Tuning a nanobody against a bacterial ABC transporter ATP-binding protein

The target is a bacterial ABC transporter ATP-binding protein, possibly just one domain of it. Proteins of this family use ATP to power transport across membranes.

Target sequence: MLETQGLQYAYHAAKKFHFPDIVCRDGRALLILGQSGKGKTTLLHLLALLLRPEKGVIRIGNEEATSLSPSGLARLRAGRIGIVYQRAHFVNALSVLDNLLISNYLAGRKPDRQKAAYLAEQLGFAEHLQKKTFQLSQGEQQRVSIARALMNAPSVILADEPTSNLDDINCDRVIRLLKEQSAQINASLIVVTHDQRLKDTFEDRISL

The binder is a 112-residue nanobody, whose three binding loops are CDR1, CDR2 and CDR3.

Starting sequence: EVQLVESGGGLVQAGGSLRLSCVASGILFSLKLAAWYRQPPGNERDWVATIFKSIIYYADSVKGRFTVSRDNAKNTLYLQMNSLEPEDTATYYCWDEEFNIWGQGTLVTVSS

Predicted complex (target, then binder):
Amino acid sequence: MLETQGLQYAYHAAKKFHFPDIVCRDGRALLILGQSGKGKTTLLHLLALLLRPEKGVIRIGNEEATSLSPSGLARLRAGRIGIVYQRAHFVNALSVLDNLLISNYLAGRKPDRQKAAYLAEQLGFAEHLQKKTFQLSQGEQQRVSIARALMNAPSVILADEPTSNLDDINCDRVIRLLKEQSAQINASLIVVTHDQRLKDTFEDRISL
Amino acid sequence: EVQLVESGGGLVQAGGSLRLSCVASGILFSLKLAAWYRQPPGNERDWVATIFKSIIYYADSVKGRFTVSRDNAKNTLYLQMNSLEPEDTATYYCWDEEFNIWGQGTLVTVSS
């Protein structure tokens, strides 16, 4: 479960953001719609614990993330938050498998090859585990990126513009995949985008 | 604000050397998994090198000529470029995995 209250952030006196309060329950999905310049990226970085808010509180489960030390934030981010970016970036020199295992490593956990194999089967790239990521199609790389976000069984999944460059068929496929995988692990899914096609596919939404 | 700032680019003759810097700022920022890319004029951005903890991976086109190093105390990633060739002409960018951000780039021009 992710909750926020009174979130504010200022880059400087002339560029301040006040965000609505957010609640996304376990196993639920929330759409955050906003156009360029409305603070989508700032909000994403705040929810990802990459920026500290000027004011307000962020809670992930029973933890108040905004009160943690820098090391506590890094631990919470690595273990509880999965992020799917619009464009996947991988360690080019490593296999698909090793790119998945990086998530465990960054969270201070033992490599979970069984989980990686399971996700690769579920997401349809098991035959590619020993390949380098540049050998995969863009759609396959996207599914690897989703698997990487799931490796630590996060409490929160953030998706940044996951459908913006996709046709309607693939947009629908990606959104269904994200919802199915997040629900399977009882995670809170938050999609942050300007893509108006998603407006009617979510029961819960916020406009910025 | 979290930023990556590249510097050290310029004009150099073929066979010369340059050292690029990428300085990271921000209290939540680290360079645990970072990379150098380059974008030649009119072309796509190409991978140059990746640093992951203490291991460094290089693209074949630069191996043996380029060296990556890191100063964790200064949050700075370096790219030492030796034996430069005209095809190394590009805008060079650093990238950080954790924030998924890029710098604004620094232009390297290698003249024949």

The site on the target includes loop residues Leu50 to Arg52, a loop stretch from Tyr85 to Leu94, and helix residues such as Arg77, Ile102, Tyr105, Leu106 and Arg148. Numbering runs sequentially along each chain and follows no antibody scheme.

Every structure and binding verdict here comes from computation, with nothing measured in a lab. Each mutant carries substitutions in the nanobody and is compared with the template, meaning the best design so far.

1. Is the mutant with Leu33 to Trp in CDR1 and Asn100 to Phe in CDR3 better, worse or a tie? Result: predicted to be far worse. In the template, Leu33 rests against the target's Val91 and Asn100 against its Tyr85. The mutant cannot be placed reliably, so its contacts are unknown. The added bulk may be hard to fit, but neither substitution can be blamed alone.

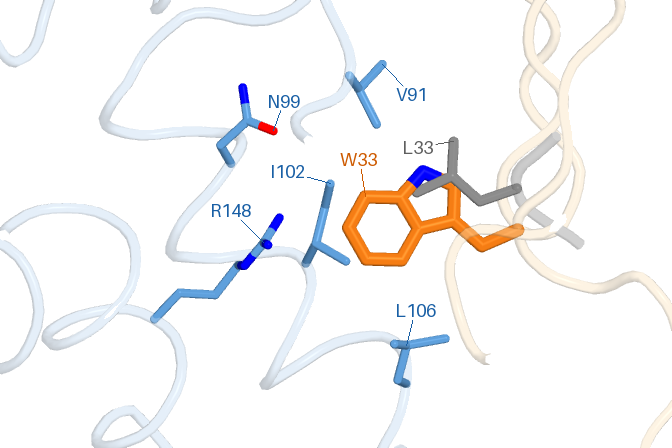
Leu33 to Trp near target Val91, Ile102 and Leu106, with the old side chain gray, the new one orange and target residues blue. The close-ups each come from a single predicted structure, whose polar contacts are dashed; the description keeps to bonds found in a majority of the models.

2. Do Leu28 to Ile in CDR1 and Tyr57 to Asn in CDR2 make a poorer binder? Result: yes, a poorer one in the prediction. Leu28 lies against target Leu50 and Leu51, while Tyr57 covers target Ala93 and Leu94. Again no dependable pose emerges. A small, polar Asn would plausibly cover that nonpolar patch less well than a ring.

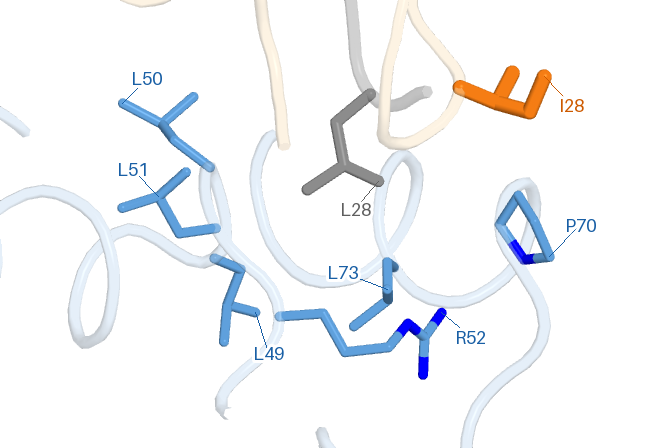
Leu28 to Ile near target Leu50, Leu51 and Arg52.

3. With Glu97 to Phe and Glu98 to Asp, both in CDR3, does the nanobody gain or lose affinity? Result: it gains predicted affinity. Glu97 only grazes target Leu106, whereas Phe97 nestles against Ile102, Leu106 and Arg148. Position 98 trades a salt bridge with target Arg77 for a backbone hydrogen bond to Tyr85. Replacing a little-used charge with a ring beside hydrophobic residues is a likely benefit, though not one tested alone. This mutant becomes the template.

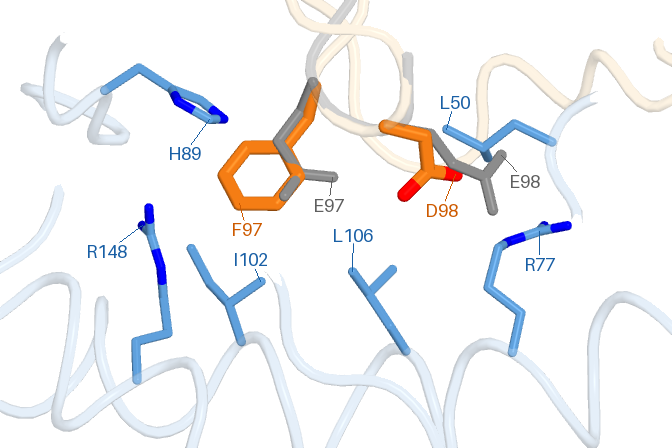
Glu97 to Phe and Glu98 to Asp, with target Arg77, Ile102, Leu106 and Arg148.

4. Do Tyr57 to Ser in CDR2 and Asp98 to Thr in CDR3 disrupt association? Result: yes, modelled association weakens. Ser57 merely skims the target surface where Tyr57 covered Ala93 and Leu94, and framework Trp47 also loses Ala93. Thr98 keeps the backbone bond to target Tyr85 and touches Leu50, but carries no charge. Lost coverage at 57 could explain the drop, as could the missing acid near target Arg77.

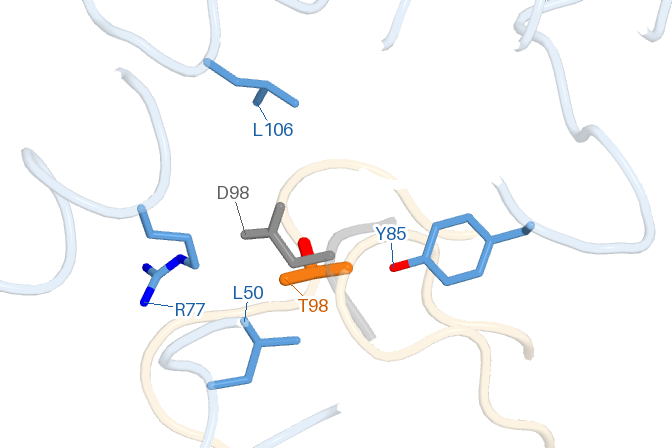
Asp98 to Thr near target Leu50, Arg77 and Tyr85.

5. How does the mutant with Leu28 to Phe in CDR1 and Lys53 to Arg in CDR2 rate: better, worse or tied? Result: a computed tie. Leu28 touches target Leu51, while Phe28 finds no lasting partner. Arg53 leans on target Tyr105 as Lys did, fitting a swap between long, positive side chains. The template stays.

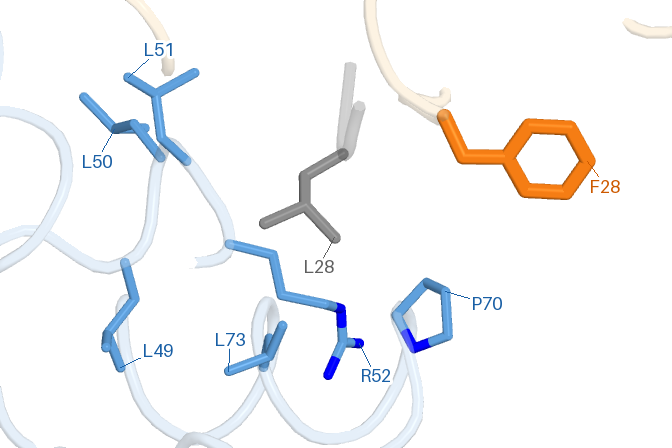
Leu28 to Phe near target Leu51, Arg52, Pro70 and Leu73.

6. Is the mutant with Leu28 to Phe in CDR1 and Phe52 to Val in CDR2 a poorer binder? Result: no, it is predicted to be a better one. Phe28 again gives up target Leu51. Position 52 shifts from target Leu94, Ile102 and Tyr105 to Ile102, Tyr105 and Leu106. The nanobody's Lys53 adds Leu106 and a hydrogen bond to the Tyr105 backbone, and its Glu1 pairs with target Lys15, although Leu33 and Phe97 shed some contacts. Since Phe28 also appears in the preceding tie, Val52 is the likelier contributor, perhaps letting CDR2 settle closer to the helix. Both substitutions join the template.

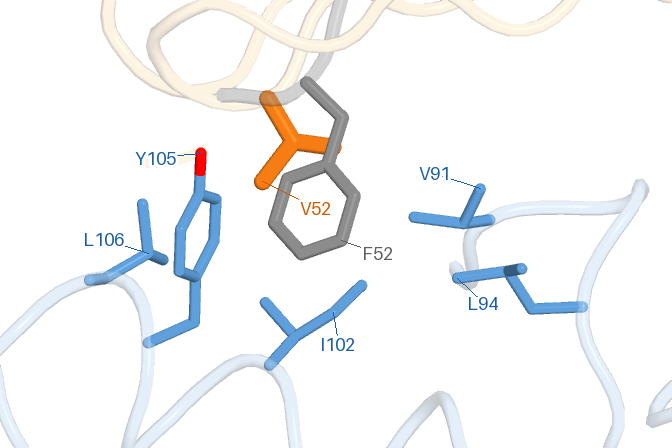
Phe52 to Val beside target Ile102, Tyr105 and Leu106.

7. Is affinity gained or lost with Leu33 to Gly in CDR1 and Tyr57 to Trp in CDR2? Result: computed affinity is lost. Leu33 now sits against target Leu106, a contact that Gly, with no side chain, cannot hold. Trp57 covers the same target Val91, Ala93 and Leu94 as Tyr. The larger ring reaches nothing new, while Gly probably leaves a gap.

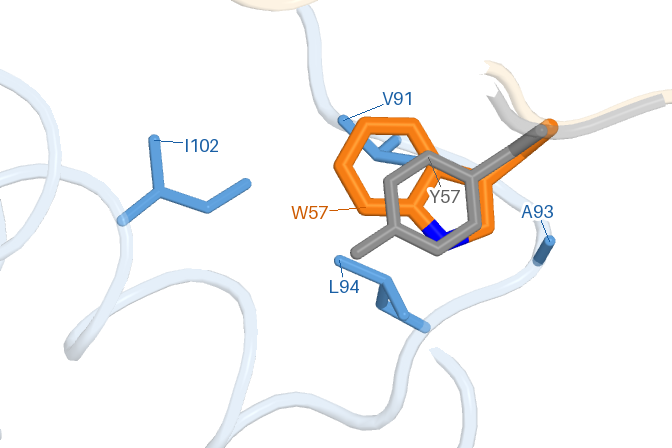
Tyr57 to Trp beside target Val91, Ala93 and Leu94.

8. Is association disrupted by Leu33 to Phe in CDR1 and Lys53 to His in CDR2? Result: yes, it is predicted to weaken. Phe33 extends from target Leu106 to Ile102 and Tyr105. His53 hydrogen-bonds to Tyr105 but loses Lys53's backbone bond and its contact with Leu106. The pose shifts: Val52 leaves target Ile102 and Tyr105 for Leu94, Trp95 gains Phe90 and Val91, and Glu1 loses its salt bridge. The new contacts apparently fail to make up for the disturbed CDR2.

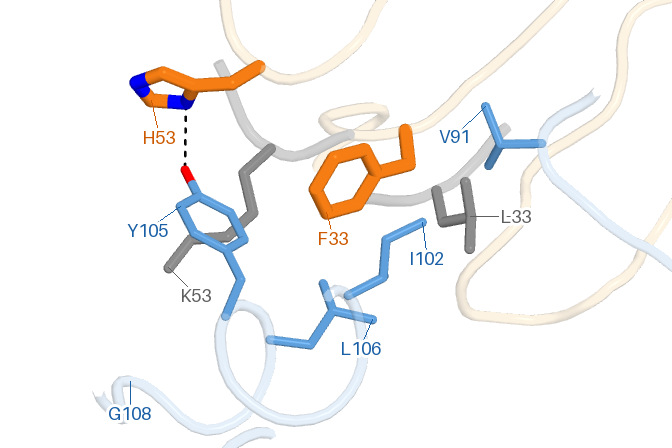
Leu33 to Phe and Lys53 to His near target Ile102, Tyr105 and Leu106.

9. Better, worse or a tie for Lys32 to Leu in CDR1 with Phe99 to Arg in CDR3? Result: better, as modelled. Either residue at 32 only brushes target Leu106. Phe99 contacts target His45, Leu50 and Leu51, while Arg99 concentrates on Leu50, lying against it and hydrogen-bonding to its backbone. Phe97 gains contact and a backbone bond with target His89, and Leu33 regains Val91, though Tyr57 loses Val91 and Asn100 loses Tyr85. A better-seated CDR3 may be the reason, but the credit cannot be divided. Both substitutions are carried forward.

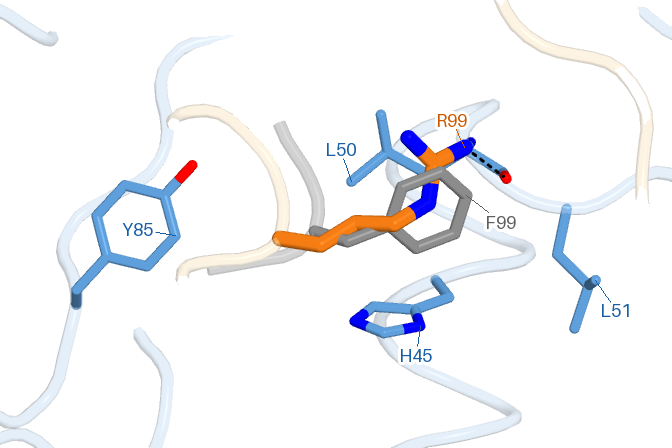
Phe99 to Arg near target His45, Leu50 and Leu51.

10. Do Lys53 to Met and Ile55 to Trp, both in CDR2, give a poorer binder? Result: yes, a far poorer one by prediction. Met53 touches target Leu106 but has no amine to bond with the Tyr105 backbone. Trp55 loses Ile55's hold on Tyr105, and neighbouring Val52 and Ser54 let go of it too. Leu33 picks up target Ile102, but CDR2's retreat from the tyrosine probably matters much more.

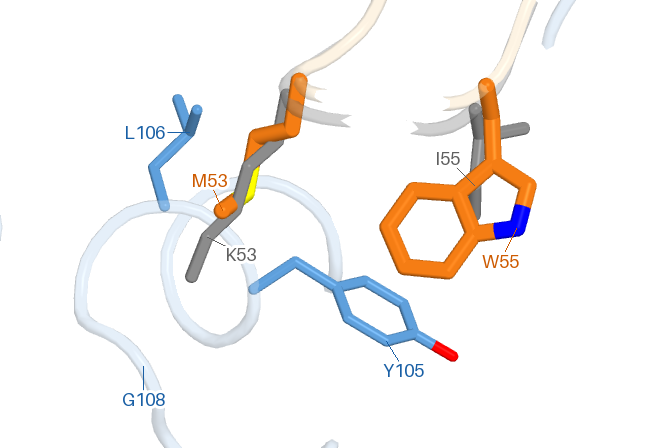
Lys53 to Met and Ile55 to Trp near target Tyr105 and Leu106.

11. Does the mutant with Leu33 to Ser in CDR1 and Asn100 to Tyr in CDR3 gain or lose affinity? Result: it loses a great deal of predicted affinity. Ser33 gives up target Val91 and hardly reaches Leu106. Tyr100 keeps Asn100's contact with target His89, adds Tyr85, and hydrogen-bonds to Arg148 and the His89 backbone. Meanwhile Phe97 loses Arg148 and its own bond to His89, and Asp98 loses Leu50. Tyr100 may be taking its neighbour's partners, while polar Ser is a poor match for Val91.

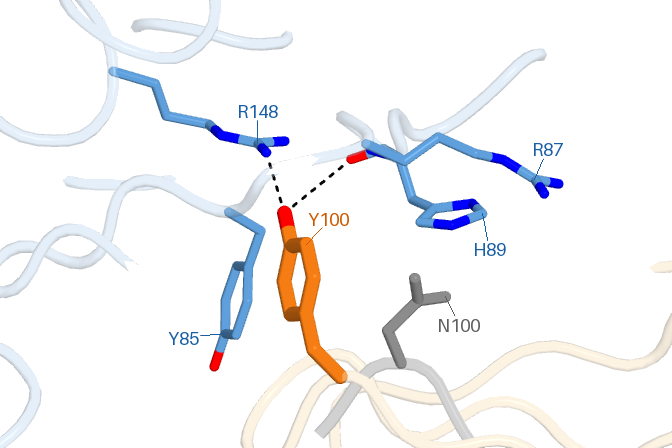
Asn100 to Tyr among target Tyr85, His89 and Arg148.

12. Do Lys53 to Trp in CDR2 and Trp95 to Ser in CDR3 disrupt association? Result: yes, the predicted disruption is severe. The template holds target Tyr105 with Lys53 and target His89 with Trp95. The mutant yields no trustworthy pose, so it is only an inference that altering both holds at once costs too much.

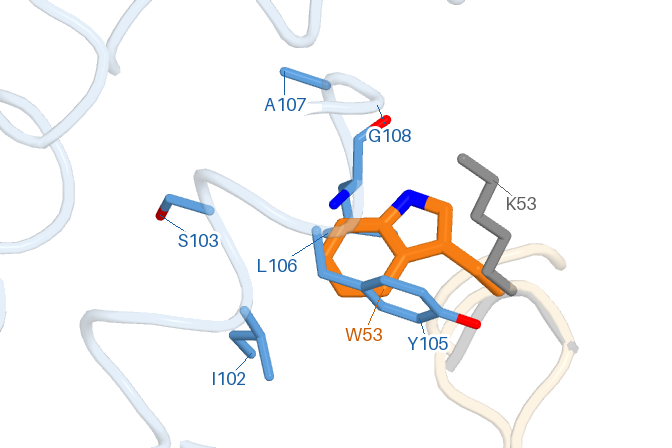
Lys53 to Trp near target Tyr105 and Leu106, with the mutant laid onto the template's pose.

13. Are Phe97 to Tyr and Arg99 to Tyr, both in CDR3, better, worse or a tie? Result: worse in the computation. Tyr97 hydrogen-bonds to target Arg148 but abandons Phe97's contacts with His89, Phe90 and Val91. Tyr99 keeps Arg99's interactions with target Leu50 and adds His45, while Asn100 moves from His89 to Tyr85. The hydroxyl at 97 may draw the ring away from its nonpolar seat.

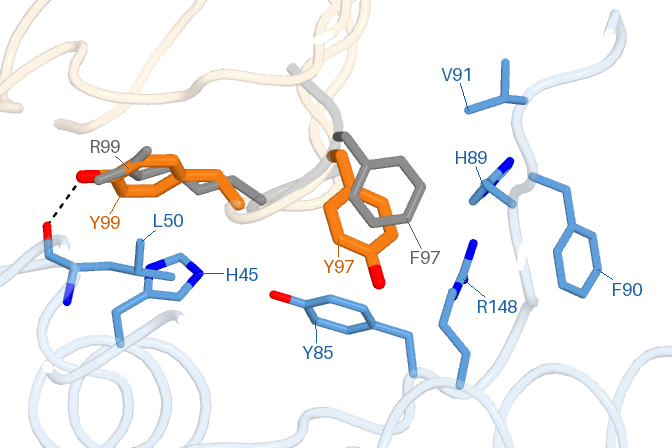
Phe97 to Tyr and Arg99 to Tyr, with target Leu50, His89, Phe90, Val91 and Arg148.

14. Is the mutant with Lys53 to Arg in CDR2 and Asp98 to Glu in CDR3 a poorer binder? Result: yes, it is expected to be far poorer. Arg53 keeps Lys53's interactions with target Tyr105 and adds Leu106. Glu98 matches Asp98, which in this template touches target Leu50, forms a salt bridge with Arg77 and makes a backbone bond to Tyr85. The contacts do not explain the drop. Arg53 featured in an earlier tie, which casts some suspicion on the longer Glu, but that was on another template.

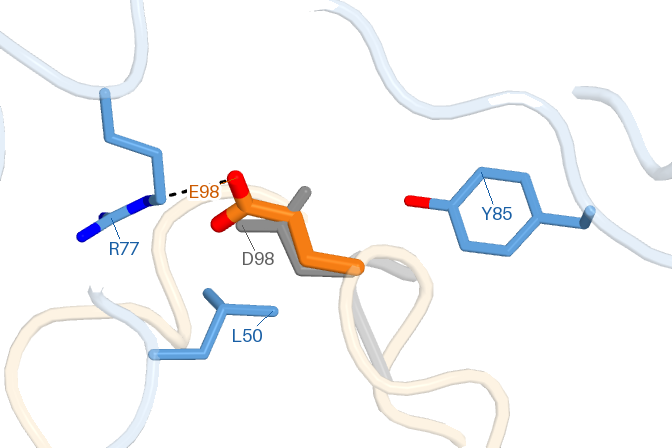
Asp98 to Glu beside target Leu50, Arg77 and Tyr85.

15. Do Gly26 to Val and Leu32 to Met, both in CDR1, raise or lower affinity? Result: modelled affinity falls. Faint contacts with target Tyr9 and Leu106, respectively, disappear. The nanobody's Ile27 and Leu31 gain target Leu50 and Ala74, but Leu33 loses Val91 and Ser54 loses its hydrogen bond to Tyr105. The effect looks indirect, perhaps because Gly permits a loop shape that branched Val resists.

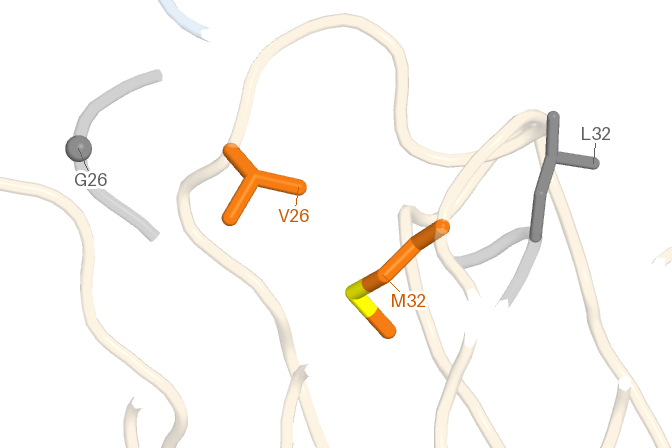
Gly26 to Val and Leu32 to Met, with the template laid onto the mutant's pose and no target residue close enough to draw.

16. Do Leu33 to Phe in CDR1 and Arg99 to Val in CDR3 disrupt association? Result: no, predicted association is about the same. Phe33 trades target Val91 for Ile102, Tyr105 and Leu106. Val99 still touches target Leu50 but cannot make Arg's hydrogen bond. The pose shifts, giving Val52 and Phe97 new hydrophobic partners while Glu1, Phe28 and Trp47 lose contacts. Gains and losses seem to cancel, and the template stays.

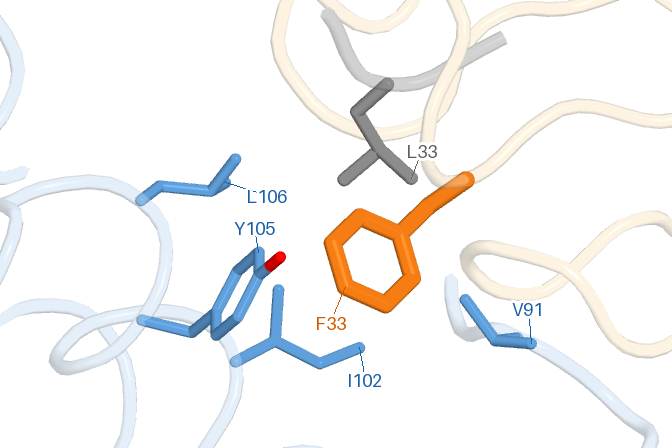
Leu33 to Phe near target Val91, Ile102, Tyr105 and Leu106.

The best design overall is mutant 9, predicted to bind far better than the start, with a confidently modelled interface. It carries Leu28 to Phe, Lys32 to Leu, Phe52 to Val, Glu97 to Phe, Glu98 to Asp and Phe99 to Arg.

Final sequence: EVQLVESGGGLVQAGGSLRLSCVASGIFFSLLLAAWYRQPPGNERDWVATIVKSIIYYADSVKGRFTVSRDNAKNTLYLQMNSLEPEDTATYYCWDFDRNIWGQGTLVTVSS

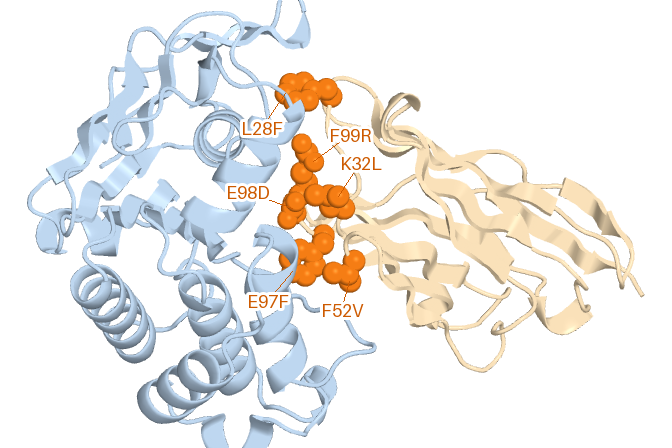
The whole final complex, with the target pale blue, the nanobody pale orange and side chains that differ from the start as orange spheres.

So what does this target want? Substitutions come in pairs throughout, so single-position preferences remain inferences. At the target's Ile102, Tyr105 and Leu106, the predictions favor a close-fitting CDR2: compact Val52, a long positive side chain at 53 to reach the Tyr105 backbone, and Ser54 and Ile55 against the same tyrosine. Along the target loop from His89 to Leu94, they favor nonpolar coverage by Trp95, Phe97, Leu33 and Tyr57, supported by framework Tyr37 and Trp47. Near target Leu50, Arg77 and Tyr85, they favor short, acidic Asp98 beside Arg99, which bonds to the Leu50 backbone. Phe28 ends up against target Arg52, Pro70 and Leu73, though its own value is unproven.

The predictions lean against Gly, Ser or Trp at 33, small polar residues at 57, His, Met or Trp at 53, a hydroxyl on the ring at 97, aromatics at 100 and replacing Gly26. Above all, they favor keeping the hold on the target's Tyr105 and His89 over adding contacts that cost a neighbouring residue its own.